Swapping residues in a nanobody against a helix-turn-helix protein

The target is a helix-turn-helix domain-containing protein from Azospirillaceae.

Target sequence: MGWHPADIRAAVEKRGSTLKAVAVAAEVHEDACRFALRHRHVGGERALSEFLNIALWELWPDRWSRHGARLDHRTKELRERRNPMGNAAELSCQKNKAA

Starting nanobody, numbered sequentially along the chain: QVQLVESVGGLVQPGDSLRLSCAASGPTFDYYPMAWFRQVPGKEREFVSHIVVNGDTKYADSVEGRFTISRDSAKRTVYLQMNTLAPEDTAAYYCAALRNVRGSYPTPSRAASWGQGTLVTVSS

In silico complex, binder last:
């Protein structure tokens, strides 16, 4: 399970910084880290991972593999659930394609 | 890409004070945690102090209470006020801009850029 956006914001604050400062120091757009909290953005994700010293796949396991490879936003790790009562989960949602 | 230039150090007597400054180029100065390290020849660089973006500070045990780090955003300068200097403070002092900080002292590997170093000699 990845980090909640609020927890990421808190971790940056506890280290005495801001999302803007992290982005600017990493030489990416000043909004990149804020955008990365809810959307795929490689530059913001890398900037936050480096600043927090927390692995990309720990922060966003749905965006990065444990080996550091970028995951397709349409990759489904849970294809189906078996439900004896016949319920089916729809896996039709796609996240923002920005990155 | 932050370029850092330290002030000229000096030769001082035990008990004296000296202030080092570190001027940064470029508009991104305020967005970096900043640190001072020092190095005695033949030894690795050791942490002295850091100041993070919000102004919080941390010091190595050996200098806490004697040294003060500060930052002046208008001048894009970090300072190290060194009071009650002793011969063991003799070293080359380096300013650094850090990529990150943790609860423990930063190591030199966390520096994104370094100043050229300036020698402080405290006579014995």
């Amino acid at each position: 399970m990845g980090w909640h956006p609020a927890d990421i914001r808190a971790a940056v604050e506890k280290r005495g910084s801001t999302l803007k400062a992290v982005a600017v120091a990493a030489e990416v757009h000043e909004d990149a880290c804020r955008f990365a909290l809810r959307h795929r953005h490689v530059g913001g994700e890398r900037a936050l991972s480096e600043f927090l010293n927390i692995a990309l796949w720990e922060l966003w396991p749905d965006r990065w593999s444990r080996h550091g490879a970028r995951l397709d936003h349409r990759t489904k790790e849970l294809r189906e659930r078996r439900n004896p009562m016949g319920n089916a989960a729809e896996l039709s949602c796609q996240k923002n394609k920005a990155a | 890409q932050v370029q850092l230039v330290e002030s000229v150090g000096g030769l001082v007597q035990p008990g004296d004070s000296l202030r080092l400054s570190c001027a940064a180029s470029g508009p991104t100065f305020d967005y970096y945690p900043m640190a001072w390290f020092r190095q005695v020849p033949g030894k690795e660089r050791e942490f002295v102090s850091h100041i993070v973006v919000n102004g919080d500070t941390k010091y190595a045990d050996s200098v806490e209470g004697r040294f003060t780090i500060s930052r002046d955003s208008a001048k894009r300068t970090v300072y190290l006020q060194m009071n009650t200097l002793a011969p063991e403070d003799t070293a080359a002092y380096y300013c650094a801009a850090l990529r990150n900080v943790r609860g423990s002292y930063p190591t030199p590997s966390r520096a994104a850029s370094w100043g050229q170093g300036t020698l402080v000699t405290v006579s014995s």

All structures and binding changes described here are computational predictions, and none comes from an experiment.

Problem 1. How does the starting nanobody respond to N100Y, a swap in its CDR3 loop?

Solution. It ranks better, and Tyr100 is carried forward. The binder's Asn100 hydrogen-bonds to the backbone of target Glu50 and rests against target Phe51. Tyrosine gives up that bond but lies against both residues, and its ring plausibly covers this patch more fully. Elsewhere, binder Tyr31 gains a hydrogen bond to target Lys20, and binder Arg102 gains one to the Glu50 backbone. Binder Tyr32 loses its bond to the backbone of target Ala25, and binder Arg99 its salt bridge to Glu50, so the gain may reflect the whole rearrangement.

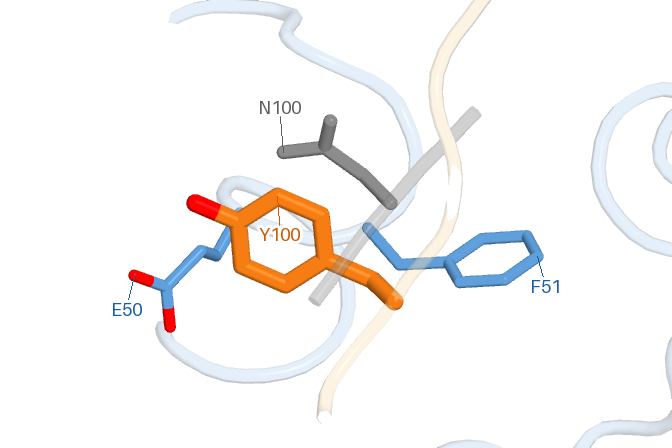
N100Y beside target Glu50 and Phe51, with the old side chain in gray, the new one in orange and target residues in blue. In every panel, a dashed line is a polar contact in that particular model; the text counts only contacts that most of the models share.

Problem 2. What happens when V101L lengthens the next side chain in CDR3?

Solution. The variant ranks worse than the running best, so Val101 stays. This valine has no lasting contact with the target, yet with leucine the model cannot place the binder reliably. No lost contact explains that. Perhaps the compact, branched valine helps shape the loop between Tyr100 and Arg102.

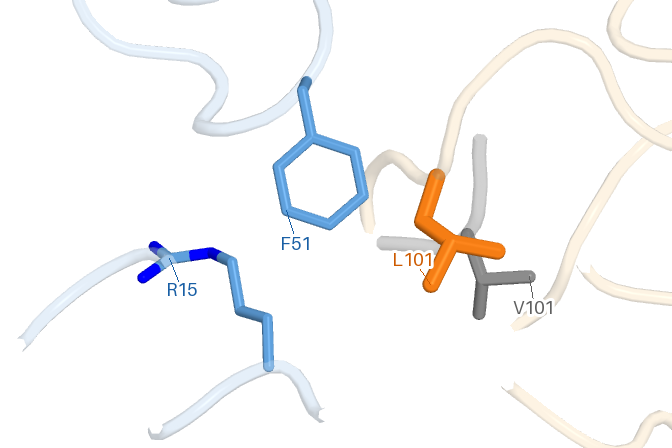
V101L with target Arg15 and Phe51.

Problem 3. How does the same kind of swap fare in CDR2, as V52L?

Solution. This design ranks far better and becomes the running best. Binder Val52 sits against Gly16 in a target loop, whereas leucine only grazes Gly16 and the adjacent Arg15. The contacts do not account for so large a gain. Leucine may suit the local shape of CDR2, whose next two residues hydrogen-bond to the target's backbone.

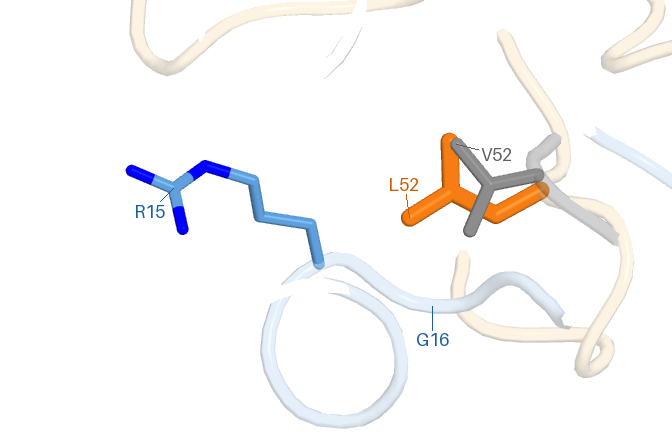
V52L with target Arg15 and Gly16.

Problem 4. S104P and P106A together move a proline two places earlier in CDR3. What is the effect?

Solution. The pair ranks better, and both swaps are kept. Neither binder position makes a sustained contact with the target, before or after. Proline restricts the backbone, so moving it could favor a loop shape that presents the nearby contact residues well. That is an inference, and neither swap can be credited separately.

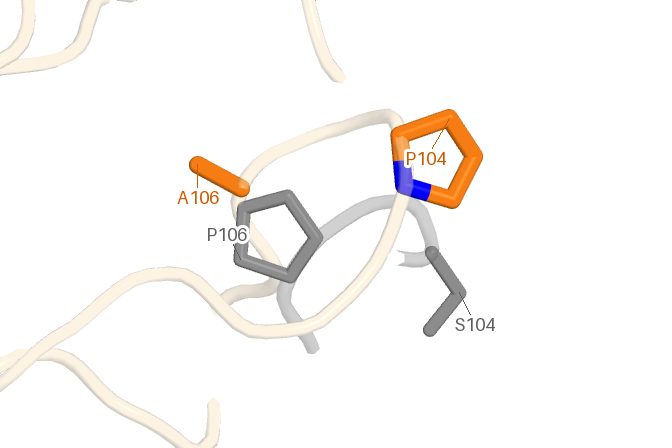
S104P and P106A, with no target residue near enough to be drawn.

Problem 5. What does N54D do by putting a negative charge into CDR2?

Solution. It ranks worse, and Asn54 is retained. Both asparagine and aspartate touch target Gly16 and form a backbone-to-backbone hydrogen bond with it, so the contacts do not distinguish them. Charge is the likely difference: a carboxylate is costly to shield from water without a partner, and target Glu13 nearby could repel it.

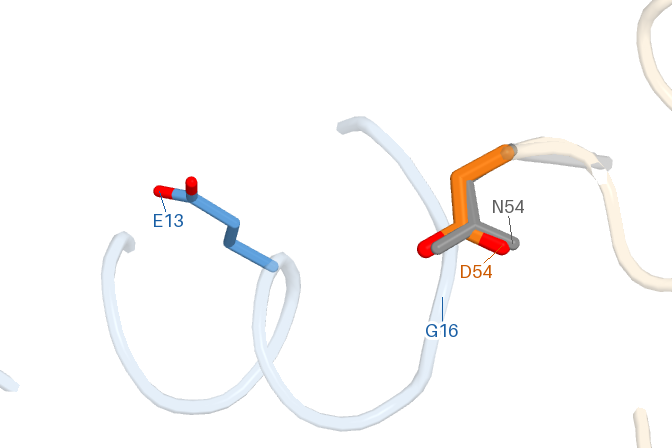
N54D with target Glu13 and Gly16.

Problem 6. How does the binder fare with Y31T in CDR1 and L52I in CDR2 together?

Solution. Against the running best it ranks far worse, and neither swap is adopted. Binder Tyr31 hydrogen-bonds to target Lys20 and lies along Lys20, Ala21 and Val24 on a helix, while binder Leu52 now rests against target Gly16. The variant has no dependable predicted placement. Threonine removes a broad ring, and isoleucine restores the branching near the backbone that valine had. Either or both could be responsible.

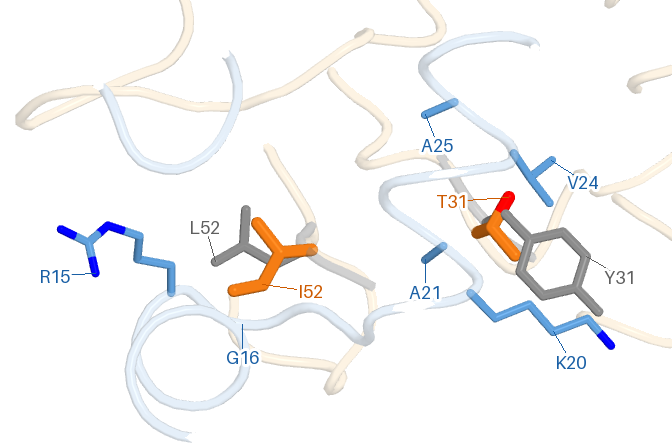
Y31T and L52I laid onto the earlier design's pose, with target Arg15, Gly16, Lys20, Ala21, Val24 and Ala25.

Problem 7. Y32A trims a CDR1 tyrosine to a methyl group. Where does that leave the design?

Solution. It ranks far worse, so Tyr32 remains. The binder's tyrosine leans on Ala25 of the target helix, and alanine no longer holds any contact. Two other links also disappear: the hydrogen bond from binder Tyr31 to target Lys20, and a salt bridge that binder Arg102 makes with target Glu50 in the running best. The ring therefore seems to help seat the binder as a whole, beyond covering one small residue.

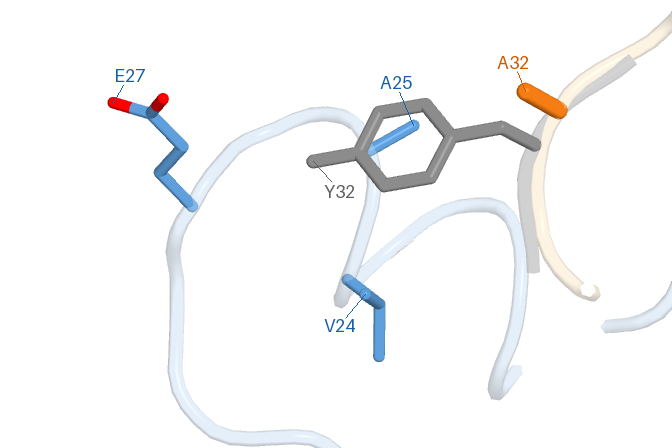
Y32A with target Val24, Ala25 and Glu27.

Problem 8. What follows from Y31D, which places a short acidic side chain in CDR1?

Solution. The design ranks far worse and is set aside. Aspartate still touches target Lys20, Ala21 and Val24, and it replaces the tyrosine's hydrogen bond to Lys20 with a salt bridge. Binder Tyr32 even gains a contact with Val24. However, alanine and valine offer a nonpolar surface, which probably suits an aromatic ring much more than a charge. An exposed salt bridge competes with water and may repay little of that loss.

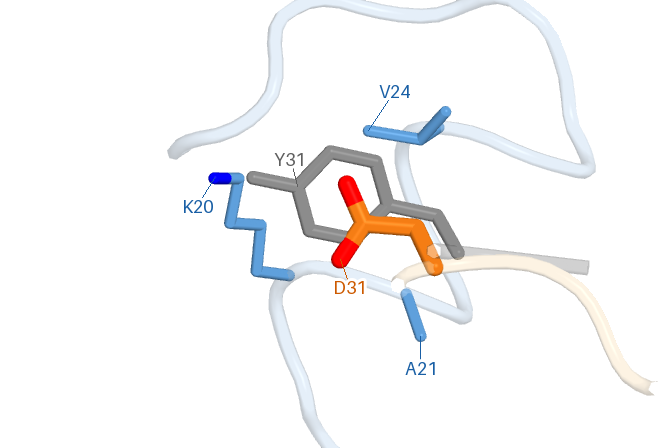
Y31D with target Lys20, Ala21 and Val24.

Problem 9. How does R102L, from a charged to a nonpolar residue in CDR3, compare with the running best?

Solution. Leucine ranks far worse, and arginine stays. Binder Arg102 forms a salt bridge with target Glu50, hydrogen-bonds to that residue's backbone, and both touches and hydrogen-bonds to target Asn53. Leucine keeps only the touch on Asn53. This polar site appears to need the reach, positive charge and multiple hydrogen-bond donors of arginine.

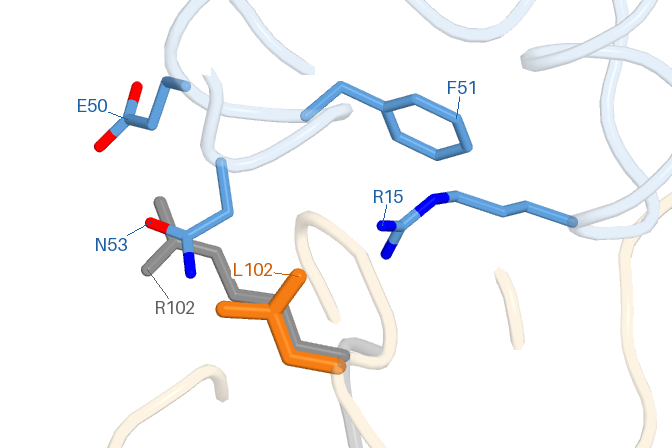
R102L with target Arg15, Glu50, Phe51 and Asn53.

Problem 10. What is the result of combining Y31N in CDR1 with R102V in CDR3?

Solution. The combination ranks far worse, leaving the running best unchanged. The model finds no convincing arrangement for the complex, so new contacts cannot be assigned. Asparagine lacks the ring that covers target Lys20, Ala21 and Val24, and valine cannot reproduce arginine's polar bonds to target Glu50 and Asn53. Both sites are plausibly weakened, but this step cannot divide the loss between them.

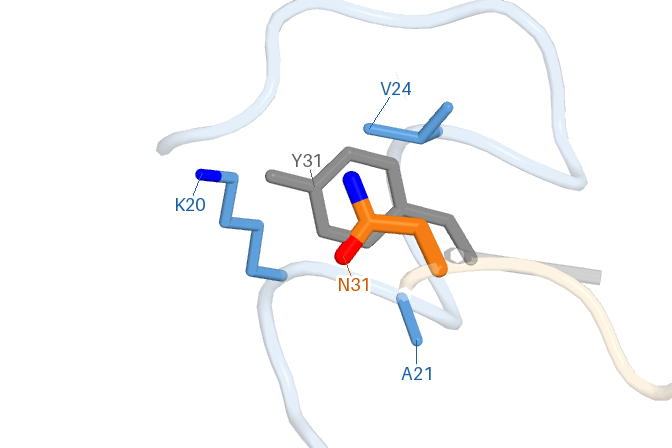
Y31N with target Lys20, Ala21 and Val24.

Problem 11. R99S exchanges another CDR3 arginine for a small polar residue. How does it rank?

Solution. It ranks far worse, and Arg99 is kept. In the running best this binder residue merely brushes target Ala25, and serine does the same, so contacts with the target leave the drop unexplained. Arginine may support the binder's own loops or supply a useful charge. A residue can evidently matter to the prediction while hardly meeting the target.

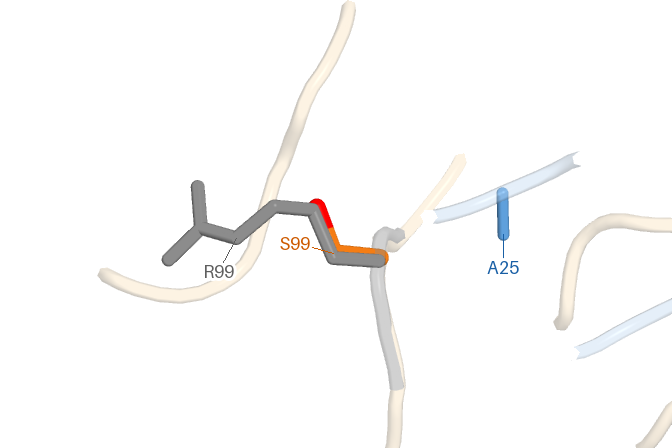
R99S with target Ala25.

Problem 12. What does Y31E do, with an acidic side chain one carbon longer than aspartate?

Solution. Glutamate also ranks far worse than the running best, which keeps Tyr31. Like aspartate, it contacts target Lys20, Ala21 and Val24 and forms a salt bridge with Lys20. Extra reach does not rescue the charge pair, which supports the idea that this helix surface favors the broad, uncharged ring.

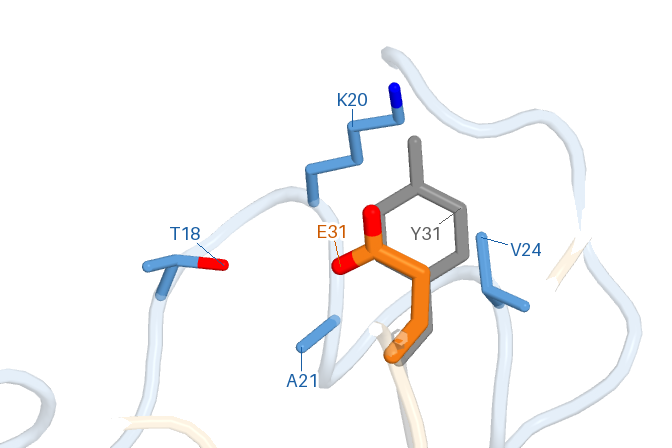
Y31E with target Thr18, Lys20, Ala21 and Val24.

Problem 13. Y100V puts a small nonpolar side chain in place of the CDR3 tyrosine. What is the outcome?

Solution. The swap ranks worse and is dropped. In the running best, binder Tyr100 lies against target Glu50 and Phe51 and also hydrogen-bonds to Glu50. Valine retains only the Phe51 contact, although binder Arg102 now presses against Glu50 as well. Tyrosine seems to serve both halves of this patch, offering a ring to the phenylalanine and a hydrogen bond to the glutamate.

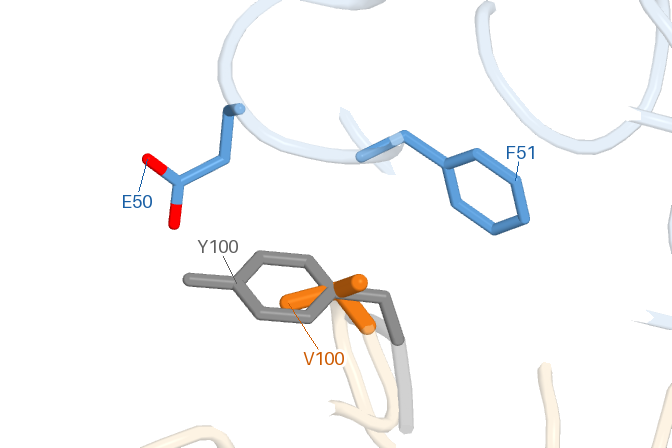
Y100V with target Glu50 and Phe51.

Problem 14. How does an acidic residue, introduced by Y100E, fare at the same binder position?

Solution. It ranks far worse, so Tyr100 stays. The binder can no longer be positioned with confidence. Glutamate would remove the ring beside target Phe51 and bring a negative charge close to target Glu50. Repulsion added to lost packing could explain why the drop exceeds that of valine.

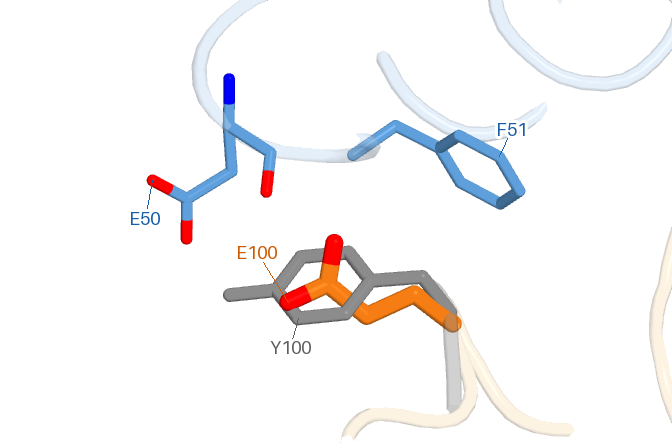
Y100E with target Glu50 and Phe51.

Problem 15. What happens when R102V is made by itself in CDR3?

Solution. Alone, this swap ranks far worse and is not kept. Like leucine, valine touches target Asn53 but loses the hydrogen bond to it, along with the salt bridge and backbone bond to target Glu50. Binder Tyr100 also loses its hydrogen bond to Glu50, suggesting that Arg102 helps organize the site. R102V is thus enough for a large drop without the Y31N that accompanied it in step 10.

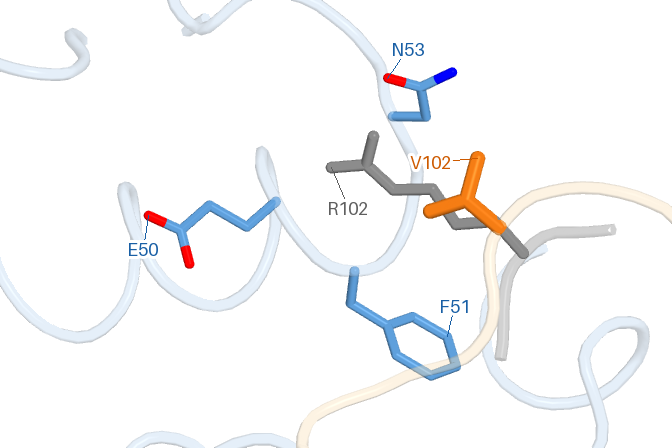
R102V with target Glu50, Phe51 and Asn53.

Problem 16. How does the design respond when Y100P accompanies R102V in CDR3?

Solution. The pair ranks far worse, and the running best stands. No trustworthy binding geometry emerges. The swaps remove both binder side chains that engage target Glu50, and proline may also distort the loop. Since R102V alone causes a large drop, the proline's own share is uncertain.

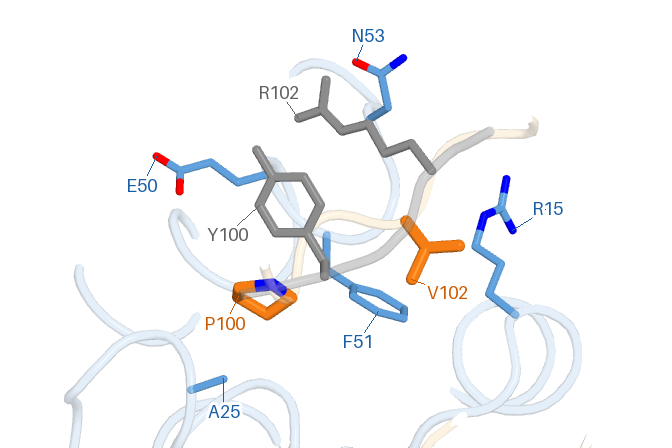
Y100P and R102V with target Arg15, Ala25, Glu50, Phe51 and Asn53.

The best design overall is the one from step 4, carrying V52L, N100Y, S104P and P106A. It ranks far better than the starting nanobody, and its interface is predicted with confidence.

Final sequence: QVQLVESVGGLVQPGDSLRLSCAASGPTFDYYPMAWFRQVPGKEREFVSHILVNGDTKYADSVEGRFTISRDSAKRTVYLQMNTLAPEDTAAYYCAALRYVRGPYATPSRAASWGQGTLVTVSS

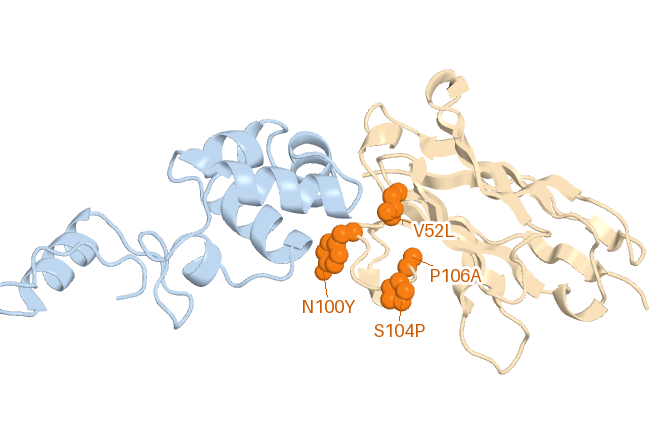
The final complex, with the target in pale blue, the binder in pale orange and side chains that differ from the start as orange spheres.

The predictions favor a binder that meets three neighboring parts of this target. Along the helix bearing target Lys20, Ala21, Val24 and Ala25, they favor tyrosines at binder positions 31 and 32, with the untested Thr28 also touching Val24. At the loop around target Gly16, they favor leucine at binder position 52 and neutral asparagine at 54. Binder Val53, also untested, joins Asn54 in backbone hydrogen bonds to Gly16 and touches target Ser17 and Ala21. At target Glu50, Phe51 and Asn53, they favor tyrosine at binder position 100 for packing and hydrogen bonding, and arginine at 102 for its charge and polar bonds.

Among binder residues with little or no target contact, the predictions prefer Arg99, Val101 and the pairing of Pro104 with Ala106, possibly for loop shape. They disfavor acidic side chains at binder positions 31, 54 and 100, even where a salt bridge forms, as well as smaller replacements for the interface tyrosines and nonpolar replacements for Arg102.